Designing an antibody against a carboxymuconolactone decarboxylase-like protein

How does an antibody grip a surface where opposite charges sit side by side? This mostly helical site, on a bacterial carboxymuconolactone decarboxylase-like domain-containing protein, mixes acidic side chains and arginines with a few nonpolar residues. Charged groups are comfortable in water, so a binder that covers them must offer something in return.

Target sequence: MDERMKELFAIGASAAVNCHPCIEHHLAECDRLGIDRAQVKAAAEVGLMVNRGAAAKTRDKLDALLGKAESRTGGASSCGCSS

Starting antibody Fv: VH: EVQLQESGPSLVKPSQTLSLTCSVTGDSVSTRLWSWIRKFPGNKLEYMGYIYFHGDTVYHPSLKSRISITRDTSKNQYYLQLNSVTTEDTATYYCARGGFEYWGQGTSVTVSS VL: DIVLTQSPATLSVTPGDSVSLSCRASQSVYNNLHWYQQKSHESPRLLIKYTSELLSGIPSRFSGSGSGTDFTLSINSVETEDFGMYFCQQNGKEPETFGGGTKLEIK

Modelled complex:
Amino acid sequence: MDERMKELFAIGASAAVNCHPCIEHHLAECDRLGIDRAQVKAAAEVGLMVNRGAAAKTRDKLDALLGKAESRTGGASSCGCSS
Amino acid sequence: EVQLQESGPSLVKPSQTLSLTCSVTGDSVSTRLWSWIRKFPGNKLEYMGYIYFHGDTVYHPSLKSRISITRDTSKNQYYLQLNSVTTEDTATYYCARGGFEYWGQGTSVTVSS
Amino acid sequence: DIVLTQSPATLSVTPGDSVSLSCRASQSVYNNLHWYQQKSHESPRLLIKYTSELLSGIPSRFSGSGSGTDFTLSINSVETEDFGMYFCQQNGKEPETFGGGTKLEIK
């Protein structure tokens, strides 16, 4: 696989799993390989999209198991999820 | 349009420290990767090292003991320091972004008594 | 360090000739091999990246080929503005290295 392609996938994966050290490492490699920053941004946005979907599914799972609290504020805001 | 411009002395005495500045416009030195390259008499090119956006540096192994690359983000400049120079350090020095497409015009440095 | 060996050191040609410049790597760099042109008193100019990807604004008479350890820059029908130094460069393994260059000169 082309090294540029590998690094773009790695940026997307790193963003999807919230690995900040991974993001820094692979962004540095993208710069060394001369990858256009617009492409790096696009790859990161794909990873963030996957992350948002996973977070939403985690919330759905928790609501299903624990019951959905309509205006729960027990010292914190409601279910705290916003996109 | 990114522009890089080298500046510094054209003559340095042996055993002294060579200090060069790269002034950058059209981009920030706090982003991307910024490098120093030199061309010796006889047309040989050498990557000396680079500084990453997070401030870490990578140096050519043969230069590790005497090279330093730093930056000043408020001035949008980055710097080369090369300690203990000899006549073998006589070269044209270039700054570059990422090592590919954006090069400065180069500055000629002679190391001589 | 990966050593890039360019040959020939000097290539003397007449405008209109077609030429091939060689770059050999001491170990595989996959496709991470790039070609620069440098004319007198100018900075190096990137012609081809990643073996064969021609940069925008570079004439189509330039092409690159090869893989692994053996790479070629080809110039089909050399023009007078093409004379100068040609360097290969690898970024597959740190430290990044350059070849020793080929001088293309008028016969």
């Amino acid at each position: 696989m082309d090294e540029r392609m590998k690094e773009l996938f790695a940026i997307g994966a790193s963003a999807a799993v919230n690995c900040h050290p991974c993001i820094e490492h692979h962004l540095a490699e993208c710069d060394r390989l001369g990858i256009d920053r617009a492409q790096v941004k696009a790859a990161a946005e794909v990873g963030l999209m996957v992350n948002r979907g996973a977070a939403a599914k985690t919330r759905d799972k928790l609501d299903a198991l624990l019951g959905k609290a309509e205006s729960r504020t027990g010292g914190a805001s409601s279910c705290g999820c916003s996109s | 349009e990114v522009q890089l411009q080298e500046s510094g002395p054209s003559l340095v005495k042996p055993s002294q420290t060579l200090s060069l500045t790269c002034s950058v416009t059209g981009d920030s030195v706090s982003t991307r990767l910024w490098s120093w390259i030199r061309k010796f008499p006889g047309n040989k090119l050498e990557y000396m090292g680079y500084i990453y956006f997070h401030g870490d540096t990578v140096y050519h192994p043969s230069l590790k003991s005497r090279i330093s690359i730093t930056r000043d983000t408020s001035k949008n400049q980055y710097y080369l320091q090369l300690n203990s120079v000899t006549t073998e350090d006589t070269a044209t020095y270039y700054c570059a972004r990422g090592g590919f497409e954006y090069w400065g015009q180069g500055t000629s440095v002679t190391v001589s008594s | 360090d990966i050593v890039l060996t360019q040959s020939p050191a000097t290539l003397s040609v007449t405008p209109g000739d077609s030429v091939s410049l060689s770059c050999r790597a001491s170990q595989s760099v996959y496709n991470n091999l790039h070609w620069y042109q440098q004319k007198s008193h100018e900075s190096p100019r990137l012609l081809i990246k990643y073996t064969s990807e021609l940069l925008s604004g570079i004439p189509s008479r330039f092409s690159g080929s090869g893989s692994g350890t053996d790479f070629t820059l080809s110039i089909n029908s050399v023009e007078t503005e093409d004379f100068g130094m040609y360097f290969c460069q690898q970024n597959g393994k740190e430290p990044e290295t350059f070849g020793g260059g080929t001088k293309l000169e008028i016969k």

All structures and binding changes here are computational predictions, and none is confirmed by measurement. Residues are numbered sequentially along each chain, and each design is built on and compared with the best design so far.

Design 1. Problem: Heavy F53, in CDR-H2, rests against target E24, L27 and A28. How would binding shift with heavy F53P? Solution: It would likely weaken greatly, so the starting design stays. No reliable bound structure emerges. Proline removes the aromatic ring and restricts the backbone, which the loop, with its present neighbours, may be unable to absorb.

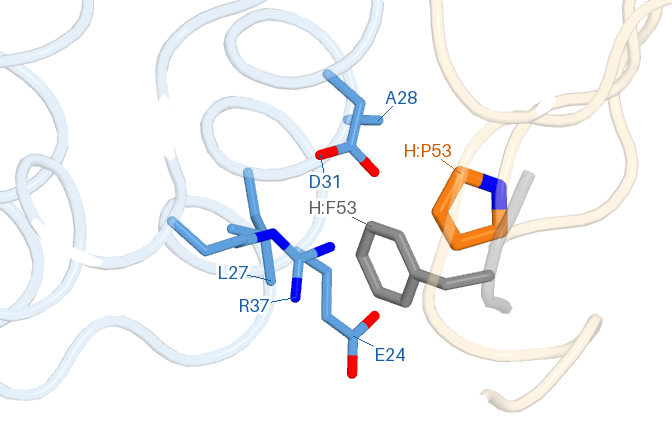
Heavy F53P near target E24, L27, A28, D31 and R37, with the old side chain gray, the new one orange and target residues blue. Dashes in these pictures mark polar contacts in a single prediction; the description keeps to bonds found in a majority of the models.

Design 2. Problem: Heavy H54, in CDR-H2, only grazes target E24 and A28. Consider heavy H54A. Does it raise, lower or preserve binding? Solution: It roughly preserves predicted binding and is not kept. Alanine still brushes target E24, and the histidine ring probably contributes little here.

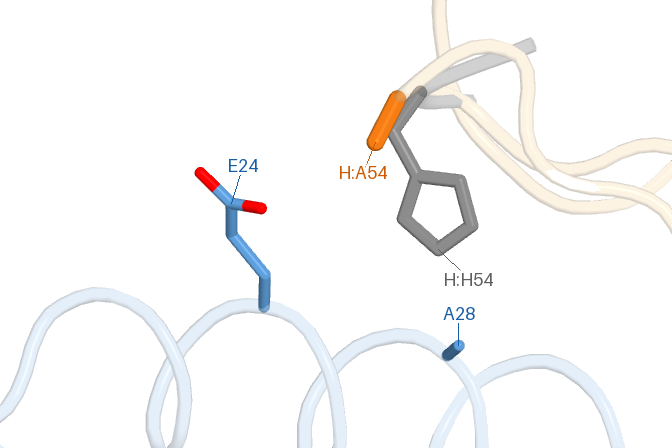
Heavy H54A near target E24 and A28.

Design 3. Problem: Heavy F100, in CDR-H3, lies against target L33 and G34. Is heavy F100L good or bad for binding? Solution: Good, by prediction, and it is carried forward. Leucine makes no lasting target contact, but heavy H54 gains a hydrogen bond to target E24, heavy G99 bonds backbone to backbone with target R32, and light N32 meets target E3. Removing the ring may let the surrounding loops settle closer.

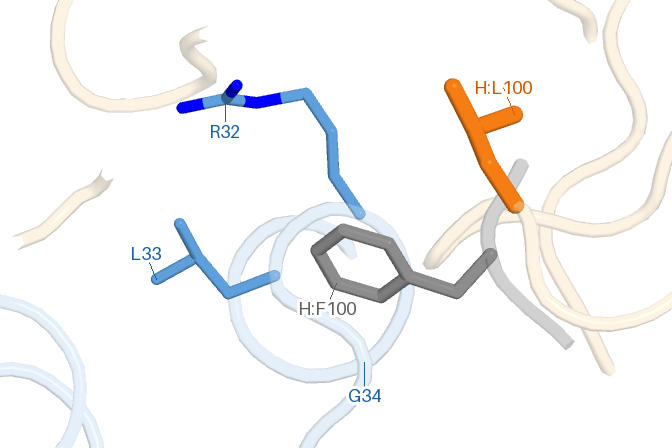
Heavy F100L near target R32, L33 and G34.

Design 4. Problem: Heavy G98, also in CDR-H3, makes glancing contact with target D31 and R32. Is heavy G98I likely to hurt the interaction? Solution: Yes, it likely hurts badly, and glycine stays. The antibody cannot be placed with confidence. A branched side chain may not fit here, or the loop may need glycine's backbone freedom.

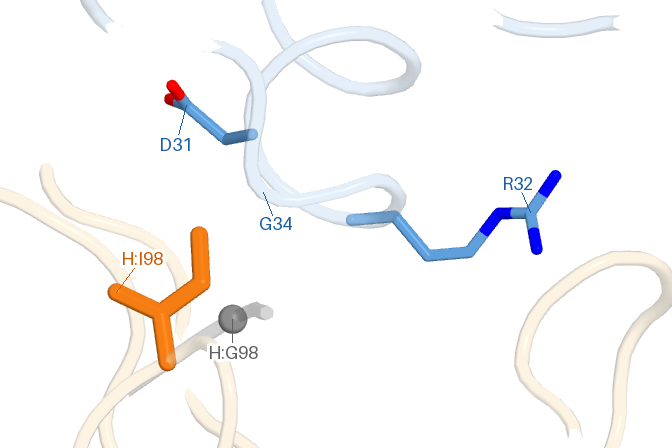
Heavy G98I near target D31, R32 and G34.

Design 5. Problem: Heavy G99 hydrogen-bonds backbone to backbone with target D31 and R32. In CDR-L3, light E94 and E96 form salt bridges with that arginine, and light E94 also leans on it, close to the like-charged target E29. Will the target be bound less tightly after heavy G99A + light E94K + light E96Y? Solution: Yes, much less tightly in the prediction, and the set is dropped. No dependable complex appears. Replacing the acids and adding a positive charge beside an arginine is a plausible cause, though no substitution is tested alone.

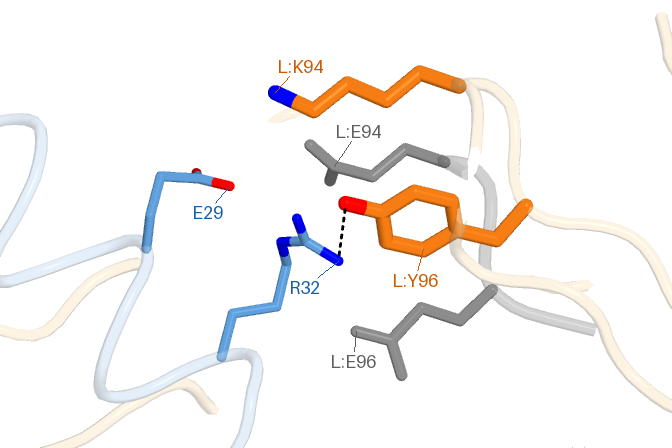
Light E94K + light E96Y near target E29 and R32.

Design 6. Problem: Light E94 thus keeps its packing and salt bridge with target R32. How would binding shift with light E94D? Solution: It would likely weaken, so glutamate stays. Aspartate hardly reaches target R32, and heavy G99 loses its backbone bond to that residue, although heavy L33 gains contact with target D31. Since the charge is unchanged, side-chain reach and packing seem to matter.

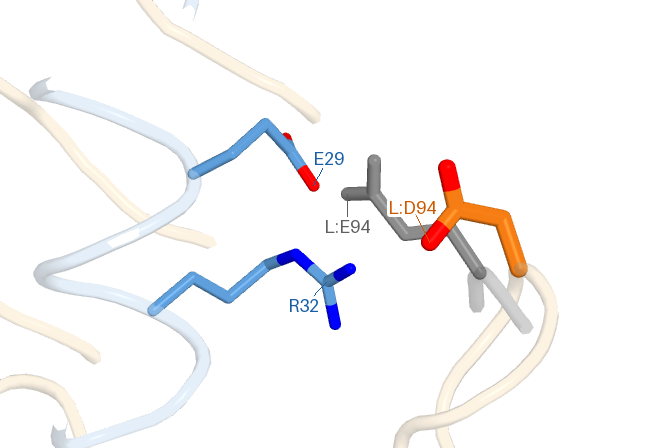
Light E94D near target E29 and R32.

Design 7. Problem: Light G92, in CDR-L3, has no consistent contact with the target. Consider light G92L. Does it raise, lower or preserve binding? Solution: It raises predicted binding and is kept. Leucine settles against target E3, probably filling unused space. Even a charged glutamate offers methylene groups for nonpolar contact.

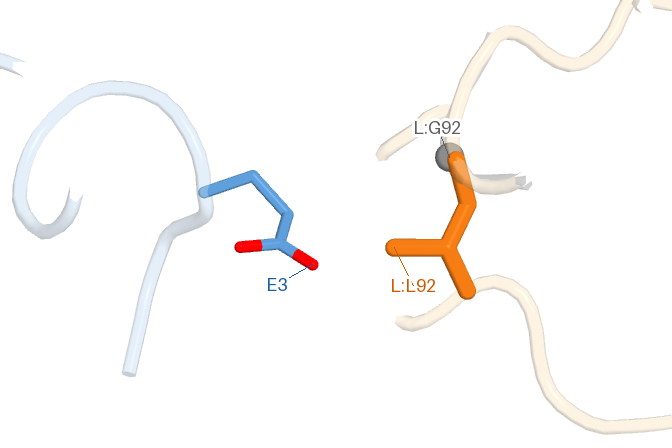
Light G92L near target E3.

Design 8. Problem: Heavy L33, in CDR-H1, sits against target R32. Good or bad for binding: heavy L33F? Solution: Very bad, as modelled, so leucine stays. No convincing bound arrangement is found. The larger, rigid ring may not fit a space that suits leucine.

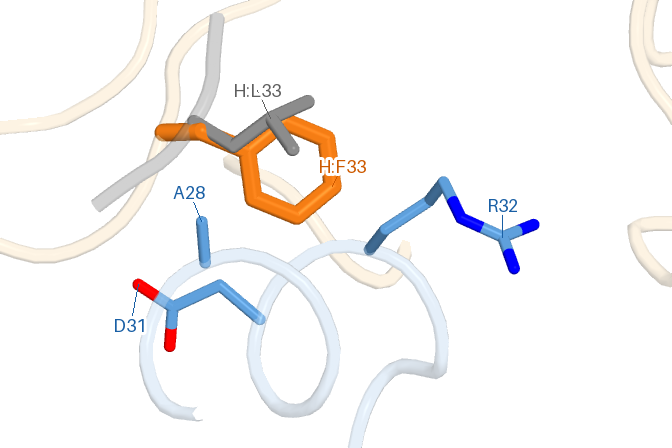
Heavy L33F near target A28, D31 and R32.

Design 9. Problem: Light Y30, in CDR-L1, touches target M1 in the starting design but has no stable contact in the best design so far. Would you expect light Y30S to hurt the interaction? Solution: No, it is predicted to help, and it is carried forward. Serine makes no stable contact either, so the contacts leave this gain unexplained.

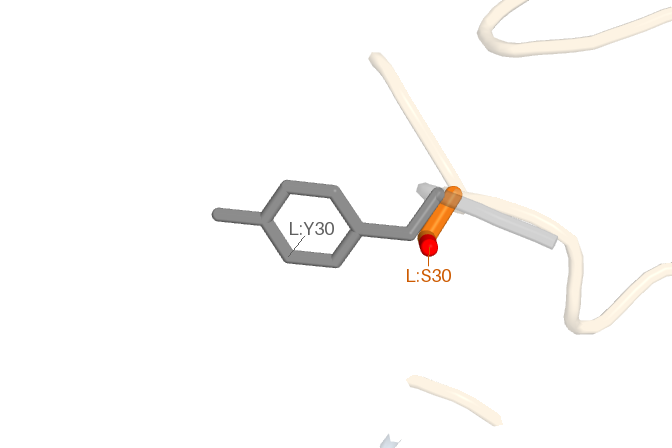
Light Y30S, with no target residue close enough to be drawn.

Design 10. Problem: Heavy L33 now contacts target A28, D31 and R32, and its backbone hydrogen-bonds to that aspartate. The backbone of light N91, in CDR-L3, bonds to target R32, while light L92 rests on target E3. Will the target be bound less tightly after heavy L33N + light N91E + light L92Y? Solution: Yes, computed binding is far weaker, and none is kept. There is no trustworthy complex to inspect. Lost leucine packing or a new charge in a close-fitting loop could be responsible, but the effects cannot be separated.

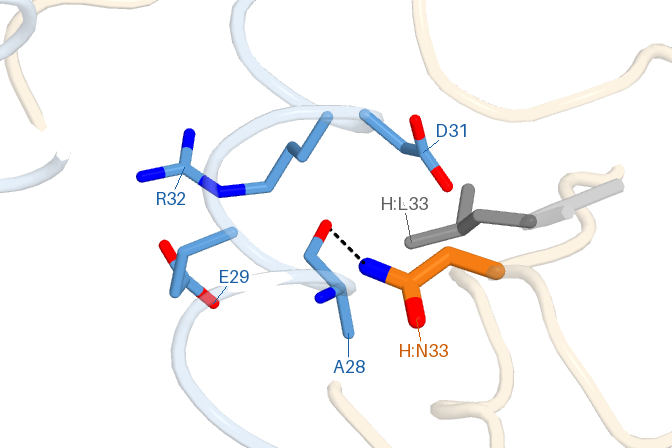
Heavy L33N near target A28, E29, D31 and R32.

Design 11. Problem: In CDR-H2, heavy Y52 lies on target A28, and heavy H54 touches and hydrogen-bonds to target E24. Light E94 still pairs with target R32, near target E29. How would binding shift with heavy Y52T + heavy H54A + light E94I? Solution: It would probably strengthen, and all three are carried forward. Threonine keeps the contact with target A28, alanine only skims target E24, and isoleucine presses against target R32 without a salt bridge. Keeping that packing while removing repulsion from target E29 may help, but the gain belongs to the set.

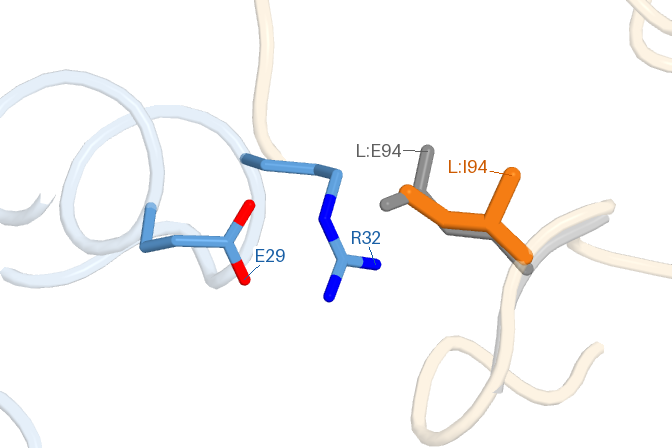
Light E94I near target E29 and R32.

Design 12. Problem: Heavy F53, now between heavy T52 and A54, still covers target E24, L27 and A28. Consider heavy F53P again. Does it raise, lower or preserve binding? Solution: This time it roughly preserves predicted binding, though it is not adopted. Proline contacts target L27 and A28, while heavy A54 takes over target E24. The smaller neighbours may give the loop room it lacks in design 1, although other positions have changed too.

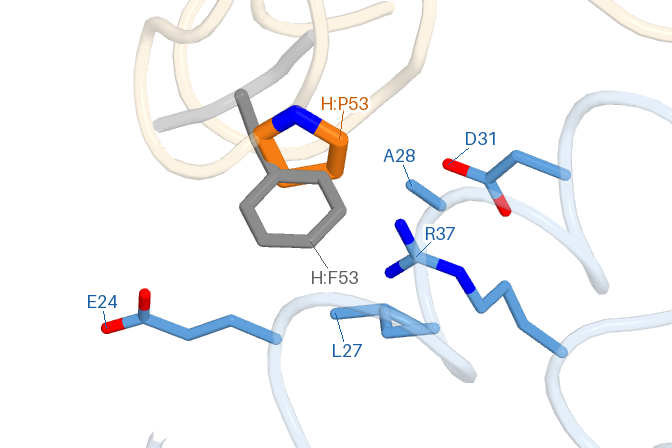
Heavy F53P near target E24, L27, A28, D31 and R37.

Design 13. Problem: Heavy Y50, in CDR-H2, lies against target R32. Is heavy Y50P good or bad for binding? Solution: Very bad, by prediction, and tyrosine stays. The bound position becomes uncertain. Proline removes both an aromatic surface beside the arginine and a backbone hydrogen-bond donor, so packing and local structure may both suffer.

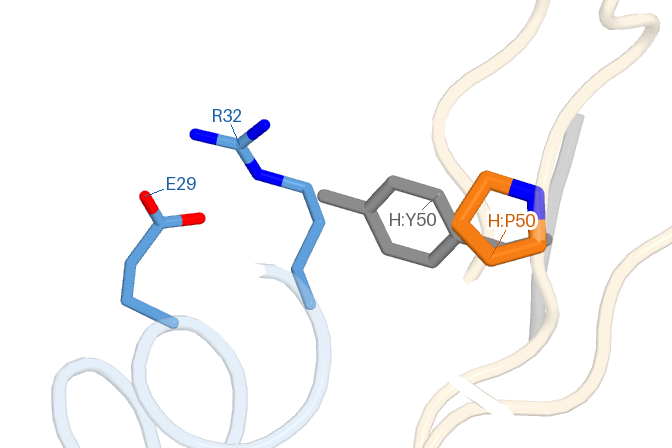
Heavy Y50P, laid onto the earlier design's pose, near target E29 and R32.

Design 14. Problem: Heavy R32, in CDR-H1, sits near the like-charged target R37. Light Y50, in CDR-L2, rests on target R4 and hydrogen-bonds to the backbone of target L33, while light I94 touches target R32. Is heavy R32T + light Y50K + light I94V likely to hurt the interaction? Solution: Yes, it likely hurts a great deal, and the set is discarded. Threonine grazes target D31 and R37, and valine still meets target R32. Lysine contacts target R4 but brings a like charge and loses tyrosine's hydrogen bond. Backbone bonds vanish from heavy T31 to target R37 and from heavy L33 and G99 to target D31. These costs seem to outweigh new hydrogen bonds from light N91 and L92 to target R32 and contact between heavy A54 and target E24. No single substitution can be blamed.

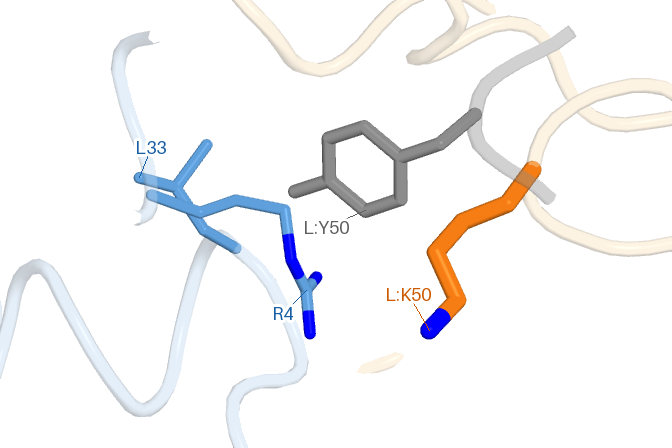
Light Y50K near target R4 and L33.

Design 15. Problem: Light L54, in CDR-L2, makes no regular contact with the target. Will the target be bound less tightly after light L54R? Solution: No, it is expected to be bound about equally tightly, and leucine stays. Arginine also stays clear of the target, although light N32 gains contact with target E3. The position probably lies outside the binding surface.

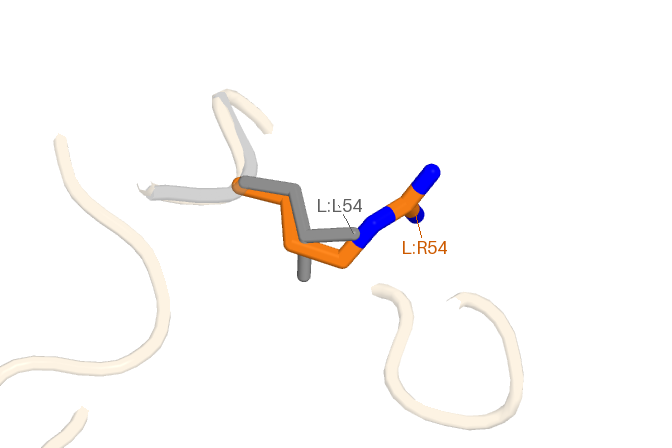
Light L54R, with no target residue close enough to be drawn.

The best overall is design 11, which has a confidently modelled interface and is predicted to bind far better than the start. It carries heavy Y52T + H54A + F100L and light Y30S + G92L + E94I.

Final sequence: VH: EVQLQESGPSLVKPSQTLSLTCSVTGDSVSTRLWSWIRKFPGNKLEYMGYITFAGDTVYHPSLKSRISITRDTSKNQYYLQLNSVTTEDTATYYCARGGLEYWGQGTSVTVSS VL: DIVLTQSPATLSVTPGDSVSLSCRASQSVSNNLHWYQQKSHESPRLLIKYTSELLSGIPSRFSGSGSGTDFTLSINSVETEDFGMYFCQQNLKIPETFGGGTKLEIK

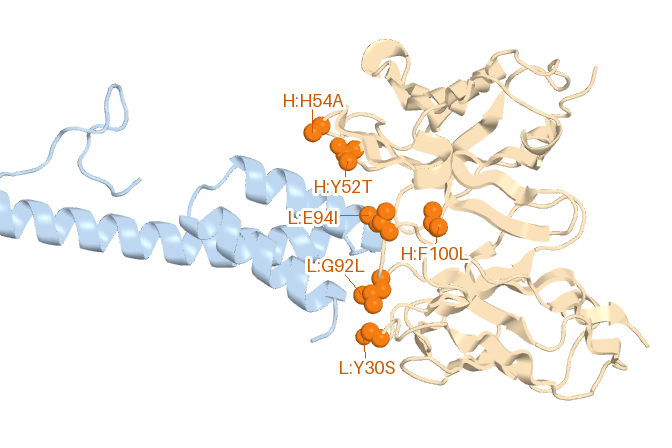
The whole final complex, with the target pale blue, the binder pale orange and the side chains that differ from the start as orange spheres.

The predictions favor a binder that surrounds target R32. Heavy L33 and light I94 supply aliphatic packing, heavy Y50 an aromatic surface, light E96 a salt bridge, and heavy G99 and light N91 backbone hydrogen bonds. At light 94, packing appears to matter more than negative charge.

Near the start of the target chain, the favored design offers polar light N31 to target D2, nonpolar light L92 to target E3, and aromatic light Y50 with acidic light E53 to target R4. Heavy T52 and F53 cover the helix around target A28, with proline tolerated at heavy 53 only in the later setting. Leucine at heavy 100 and serine at light 30 are preferred to the original rings, even without lasting contacts.

The predictions argue against added bulk at heavy 33 or 98, proline at heavy 50 and aspartate at light 94. More tentatively, since the evidence comes from combined substitutions, they also discourage lysine beside target R4 or R32.